Antibody Fv variants against ribosomal protein bL17

Target, large ribosomal subunit protein bL17 (Terrabacteria group): MRHQKARHLLGKPADQRKALLRSLTTELLRHEKITTTEARAKAVQSWAEKMVTLAKRGDLHARRQAAAYILDPEVVKKLFNETVTRFTERTGGYTQIVKIAPRMGDGAPMAVIQLL

Starting Fv, numbered sequentially along each chain: VH: QVQLVQSGAEVKKPGSSVKVSCKASGYTSDKYFISWVRQAPGQGLEWMGRISTKYGATNYAQKFQGRVTITADKSTSTAYMELSSLRSEDTAVYYCAREKRSESGSYAMAYWGQGTTVTVSS VL: QSVLTQPPSASGTPGQRVTISCSGSSSNGGLDDVNWYQQLPGTAPKLLIYDDNKRPRGVPDRFSGSKSGTSASLAISGLQSEDEADYYCAAYDYSLPAWVFGGGIKLTVL

The predicted pose of the binder on its target:
Amino acid sequence: MRHQKARHLLGKPADQRKALLRSLTTELLRHEKITTTEARAKAVQSWAEKMVTLAKRGDLHARRQAAAYILDPEVVKKLFNETVTRFTERTGGYTQIVKIAPRMGDGAPMAVIQLL
Amino acid sequence: QVQLVQSGAEVKKPGSSVKVSCKASGYTSDKYFISWVRQAPGQGLEWMGRISTKYGATNYAQKFQGRVTITADKSTSTAYMELSSLRSEDTAVYYCAREKRSESGSYAMAYWGQGTTVTVSS
Amino acid sequence: QSVLTQPPSASGTPGQRVTISCSGSSSNGGLDDVNWYQQLPGTAPKLLIYDDNKRPRGVPDRFSGSKSGTSASLAISGLQSEDEADYYCAAYDYSLPAWVFGGGIKLTVL
């Protein structure tokens, strides 16, 4: 039987929220559109736009910063090689949040977030 | 199997323009780039630019900025490269290439057209 | 500016192993995701290696790629006369942004 140790502290709500945001940001950049709660969509929007700004720089430091956050190296390469090309002439506003019907189970406010 | 067929050879006068076509057949996706690469006689490969088939967004090598225009027509699966203000130094074979995204997320020019010879002379 | 440098020529004998080099710098770092292209006389280039060391379907395993820092290498083992061609390395510079080709290397099979 495995014992749970002090490392259980890595499962704290703040760590779980950080991991979820990284995952959602990675999935937004992968699929260019995701559905989630409105609160999560706003937090993801901040991170996704930071990632696009890094891709517009394109230098090694920017790639390393993006790779430290984005969970999938394939998504980092997509961002820097492909996704950035649609935002060359833009200086912000790379995503859009659209509110949708609340989730049936708990009534949570829901939204779609997508790359423009 | 993806195949790229380019338009035929062209002879042009200095100061004119040339427009080369590149028609894709087989499986095509709206998530890939079409690149244009030229090769002057006895010289190496020189990348000119690319177009995203999904977004229509273009990206040009600095050397050709202002003279090259790359377009795509999704309905015919055809990309075009137009080079204006031609000079004798533009005499080259012009290739189109379809980039493919690898499993790691990087790109490579996986499929190439047969090349189009453009000769610029008076 | 990013520059990929290759020696202008190399040679080898049938059955031997030859290594073709590519070195370069990017605006802020080393080489990443190097591609290798083979161009037989009078033909279009053909992708031999992508992602530094991966072979597309149909490319024999006697072609192998490697990378270390700012250098990349293409090794050809069991050299054959049909391997006589020009070989180009290429990498995408994300800050330009642009594809950058090496100058090419003419491989002669003696």

All structures were computed rather than measured, so every effect on binding is a prediction.

1. Heavy Y107->F was predicted to impair binding severely relative to the starting design, the first reference. In CDR-H3, the tyrosine had rested against target N81 and E82 and hydrogen-bonded to E82. The variant could not be placed reliably on the target. Phenylalanine lacks only the hydroxyl, which suggested that the bond to the carboxylate mattered.

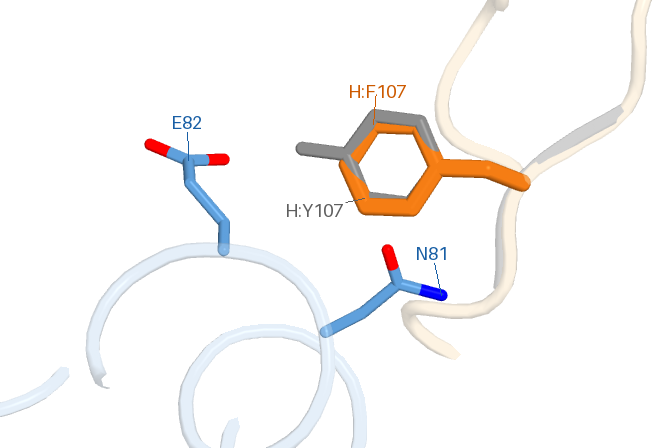
Heavy Y107->F overlaid on the reference pose by target N81 and E82, with the old side chain gray, the new one orange and target residues blue. These views use one predicted model apiece and draw its polar contacts as dashes; the text counts only contacts that most of the models share.

2. Light Y92->T made the modelled interaction much weaker. This CDR-L3 tyrosine had lain against target N81, and no dependable binding mode emerged without it. The short, branched threonine probably could not fill the space left by the ring.

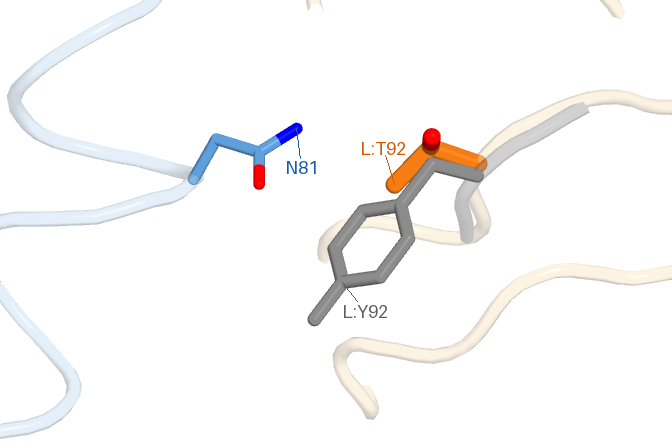
Light Y92->T on the reference pose, beside target N81.

3. Light N28->Y was far inferior by the score. The CDR-L1 asparagine had only grazed target L60, yet the variant's placement became uncertain. So small a contact did not explain the loss, though a bulky ring may have disturbed the loop.

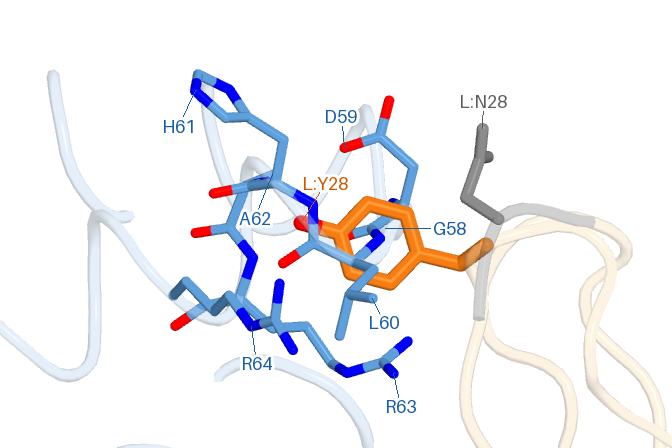
Light N28->Y on the reference pose, with target G58 through R64.

4. Heavy K31->Y greatly impaired predicted binding. The CDR-H1 lysine had made marginal contact with target E82, and the variant gave no trustworthy complex. Losing a positive charge near that acid may have contributed.

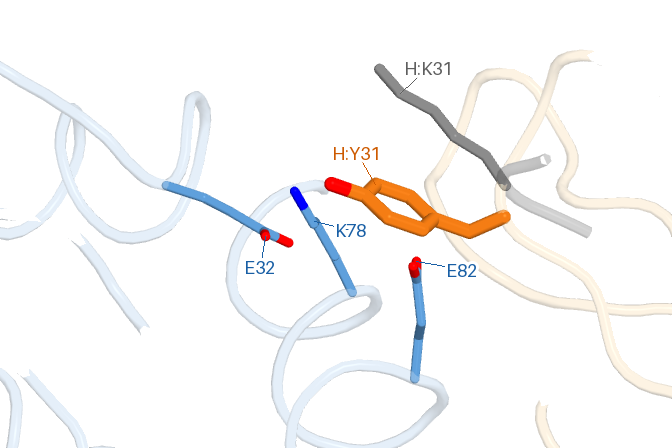
Heavy K31->Y with target E32, K78 and E82.

5. With heavy K54->P, the modelled interaction got far weaker. The CDR-H2 lysine had formed a salt bridge with target E32, whereas the variant had no well-defined position on the target. Proline removes the charge and restricts the backbone, and either effect could have been responsible.

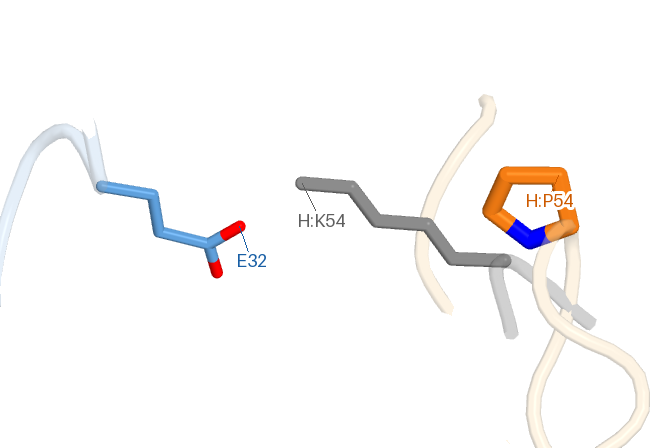
Heavy K54->P on the reference pose, beside target E32.

6. Light S95->Q was predicted to improve binding and became the reference. In CDR-L3, serine had sat against target G58, while glutamine lay against neighbouring D59. The longer polar side chain seemed better suited to reaching along this target loop. Heavy A57 also gained contact with target R86.

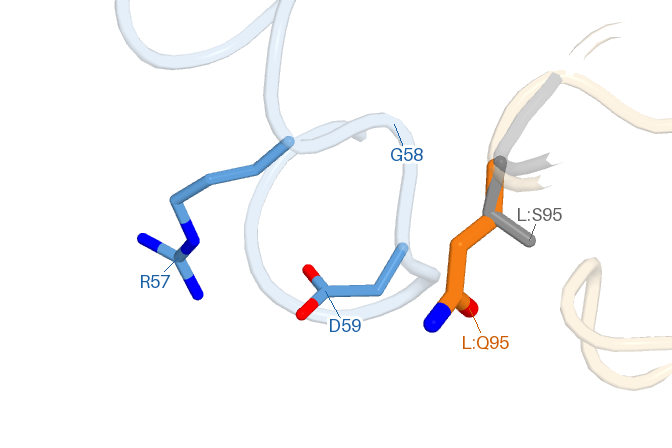
Light S95->Q with target R57, G58 and D59.

7. Heavy Y32->R made the modelled interaction much stronger and was carried forward with light Q95. The CDR-H1 tyrosine had made no lasting contact, but arginine formed a salt bridge with target E82. Giving an idle position the reach and charge to pair with this helical acid probably accounted for the gain. An unfavourable approach of heavy R101 to target K78, both positive, also disappeared.

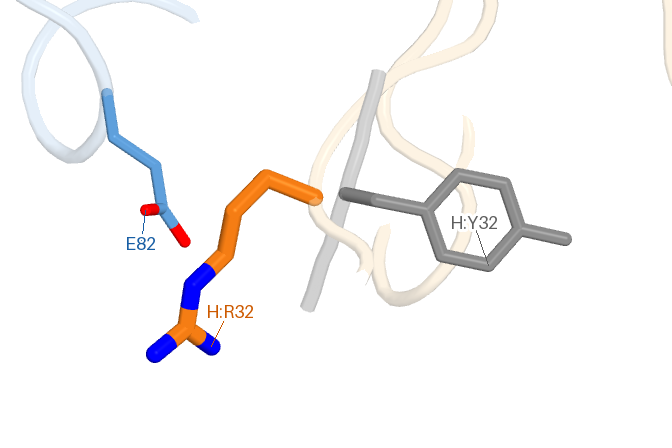
Heavy Y32->R with target E82.

8. Light P97->K was superior by the score and joined both retained substitutions in the reference. The CDR-L3 proline had not engaged the target steadily. Lysine hydrogen-bonded to the backbone of target A55 and K56 and lay against K56 and V84. Its amine suits backbone carbonyls and its hydrocarbon stem suits valine, a plausible basis for the gain. Meanwhile, heavy F33 lost contact with target T85, and heavy R32 came near the like charge of target K78.

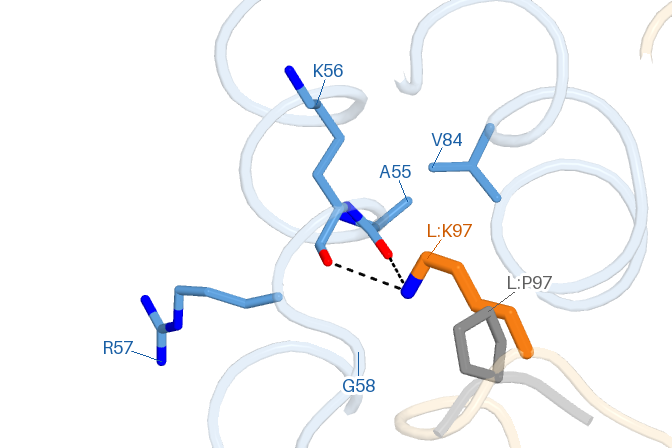
Light P97->K with target A55 through G58 and V84.

9. Light K97->D was predicted to impair binding sharply, so lysine stayed. No reliable complex replaced the one in which lysine had reached target A55, K56 and V84. Aspartate is short and its carboxylate cannot donate hydrogen bonds to carbonyls, so it presumably supplied neither kind of contact.

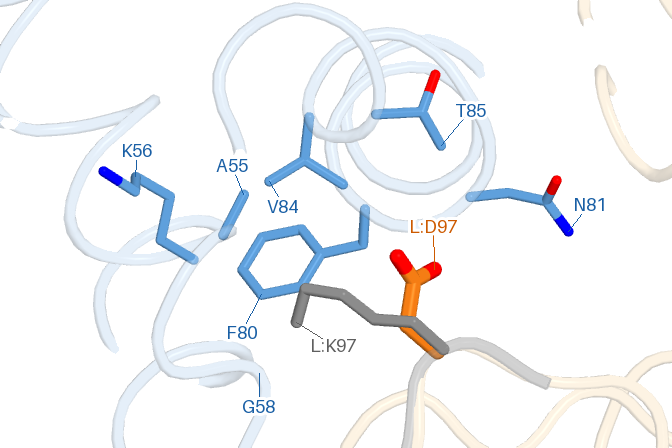
Light K97->D on the reference pose, with target residues including A55, K56 and V84.

10. Light Y94->Q left the modelled interaction much weaker. The CDR-L3 ring had packed against target R63, F80 and N81. Glutamine still touched R63 and F80 and hydrogen-bonded to R63 and N81, but these bonds apparently could not replace a broad aromatic surface. Heavy R50 also lost a hydrogen bond to target N81, and heavy A57 its contact with target T85.

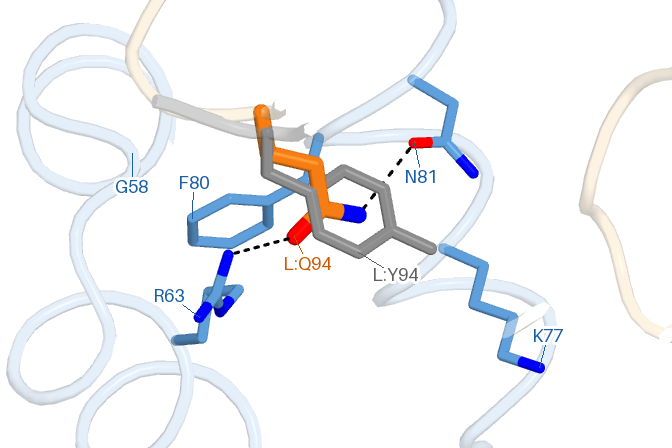
Light Y94->Q with target G58, R63, K77, F80 and N81.

11. Heavy G105->N was inferior by the score. The CDR-H3 glycine had only brushed target E74 and K77. Asparagine bonded to the E74 backbone, lay against target K77 and K78, and bonded through its own backbone to target N81. Despite further gains elsewhere, heavy F33 lost contact with target E82, and heavy R50 lost its bond to the target N81 backbone. Accommodating a side chain here may have cost more than it added.

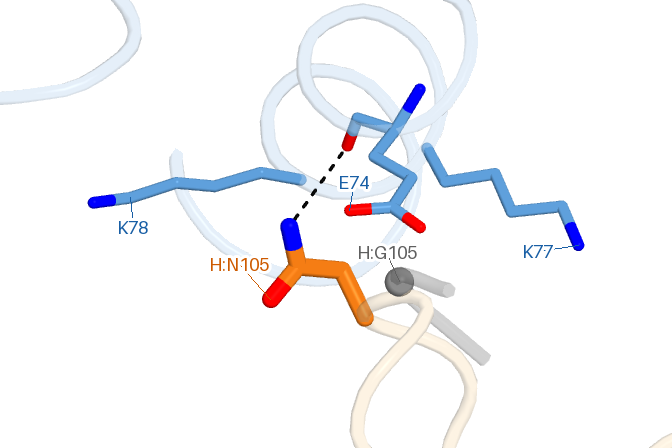
Heavy G105->N with target E74, K77 and K78.

12. Light N28->W markedly impaired predicted binding. In the current reference, the asparagine's backbone hydrogen-bonded to target R63, whereas tryptophan made no persistent contact. Several heavy-chain contacts shifted too. Together with the tyrosine variant, this suggested that large rings fit poorly at this point in CDR-L1.

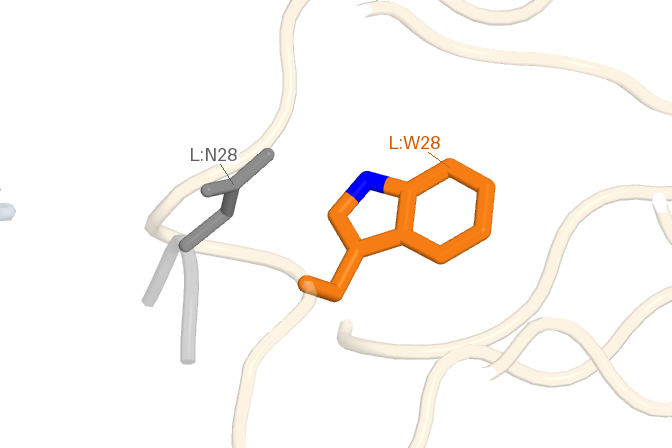
Light N28->W with the reference binder overlaid on the new pose and no target residue near enough to draw.

13. Heavy S106->R was far inferior by the score. The CDR-H3 serine had scarcely met target K77, while arginine pressed against it and brought two positive charges together. Repulsion was a likely cause. Among other shifts, heavy R101 lost its bond to the target E74 backbone.

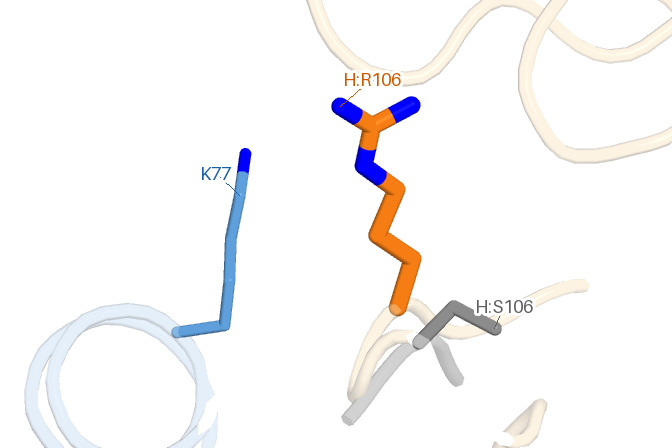
Heavy S106->R with target K77.

14. After heavy R101->W, the modelled interaction became much weaker. The CDR-H3 arginine had bonded to the target E74 backbone and rested on target K78. Tryptophan lay against target K77 and K78 without that bond. Heavy Y107 lost contact with target K78, and heavy A57 with target R86, hinting that the rigid ring unsettled the surrounding fit.

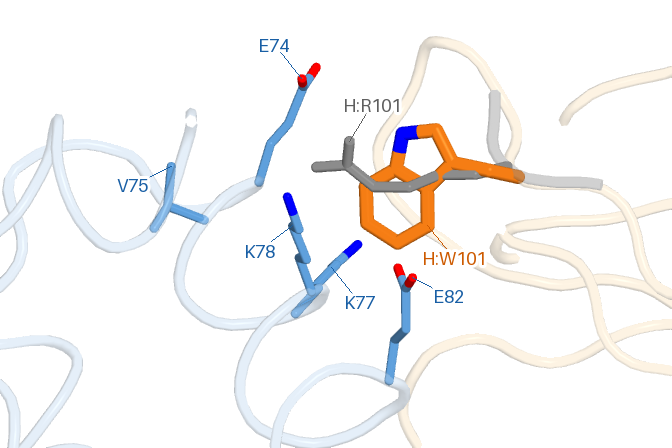
Heavy R101->W with target E74, V75, K77, K78 and E82.

15. Heavy Y107->H was predicted to impair binding. Tyrosine had by now touched target K78 as well as N81 and E82. Histidine kept a hydrogen bond to E82 and added one to N81, but no longer packed against K78, and heavy R101 lost its bond to the target E74 backbone. The penalty was milder than phenylalanine's, albeit against a different reference, consistent with a need for both hydrogen bonding and a full-sized ring.

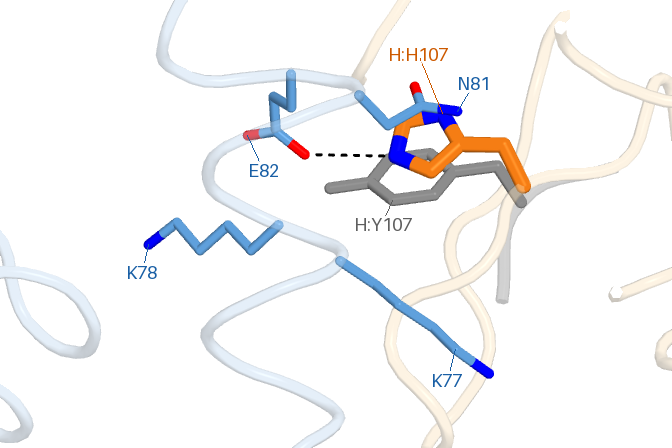
Heavy Y107->H with target K77, K78, N81 and E82.

16. Heavy R101->D weakened the modelled interaction. Aspartate gave up arginine's contacts with target E74 and K78 and found no stable partner, while heavy Y107 gained contact with target K77. The loss was smaller than with tryptophan, perhaps because a short side chain left its neighbours freer to pack.

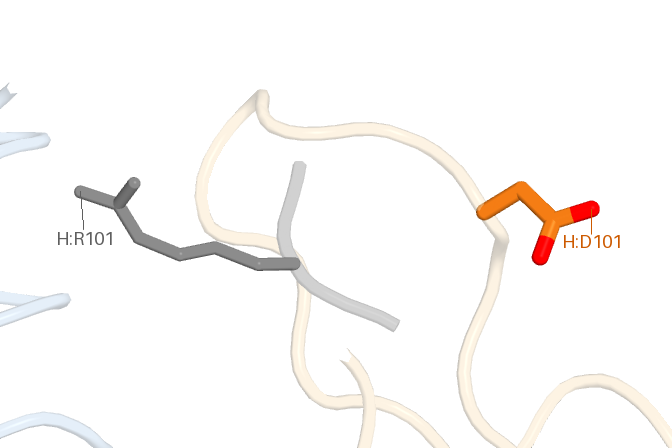
Heavy R101->D with the reference binder overlaid on the new pose and no target residue within drawing range.

17. Light G29->I was far inferior by the score. The CDR-L1 glycine had lightly touched target L60 and R63, and the variant could not be positioned with confidence. A branched side chain may have crowded the loop or prevented a backbone shape available to glycine.

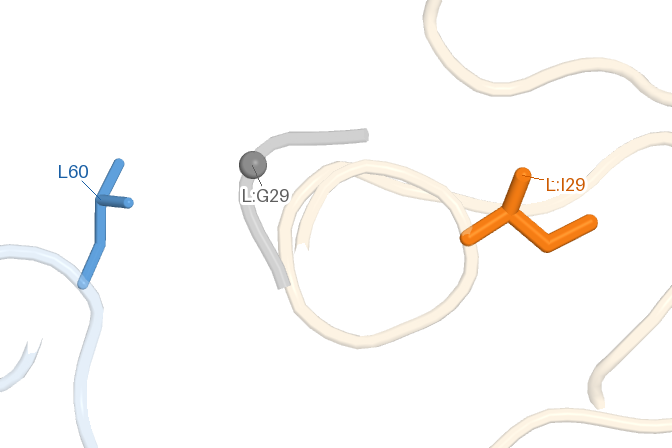
Light G29->I on the reference pose, beside target L60.

The best design was variant 8, which combined heavy Y32->R, light S95->Q and light P97->K and was predicted to bind far better than the start.

Final sequence: VH: QVQLVQSGAEVKKPGSSVKVSCKASGYTSDKRFISWVRQAPGQGLEWMGRISTKYGATNYAQKFQGRVTITADKSTSTAYMELSSLRSEDTAVYYCAREKRSESGSYAMAYWGQGTTVTVSS VL: QSVLTQPPSASGTPGQRVTISCSGSSSNGGLDDVNWYQQLPGTAPKLLIYDDNKRPRGVPDRFSGSKSGTSASLAISGLQSEDEADYYCAAYDYQLKAWVFGGGIKLTVL

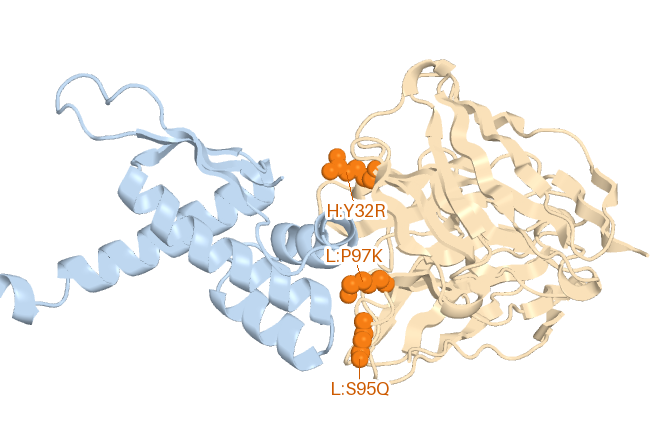
The whole final complex, with the target pale blue, the binder pale orange and side chains that differ from the start as orange spheres.

The predictions favoured a binder centred on the target's helical residues from E74 to R86, especially N81 and E82. Target E82 was best served by a long positive side chain at heavy 32 and a hydrogen-bonding tyrosine at heavy 107, with heavy F33 alongside. Around target N81, tyrosines at light 92 and 94 were preferred to the smaller polar residues tried, and heavy R50 supplied hydrogen bonds. Arginine at heavy 101 reached the target E74 backbone. Nearer the target's G58–D59 loop, the models favoured long polar side chains: glutamine at light 95, and lysine at light 97 to bond with backbone carbonyls. Light D33 paired with target K77, heavy Y55 bonded to target E32, and heavy A57 lay against target T85 and R86, although these positions, like heavy F33 and R50, were never varied.

The predictions disfavoured bulk at light 28 and 29, aspartate at light 97 or heavy 101, tryptophan at heavy 101, and a positive charge at heavy 106 beside target K77. They also favoured keeping heavy K31, K54 and G105 over the replacements tried. Extra hydrogen bonds alone did not ensure better predicted binding when established contacts were lost in exchange.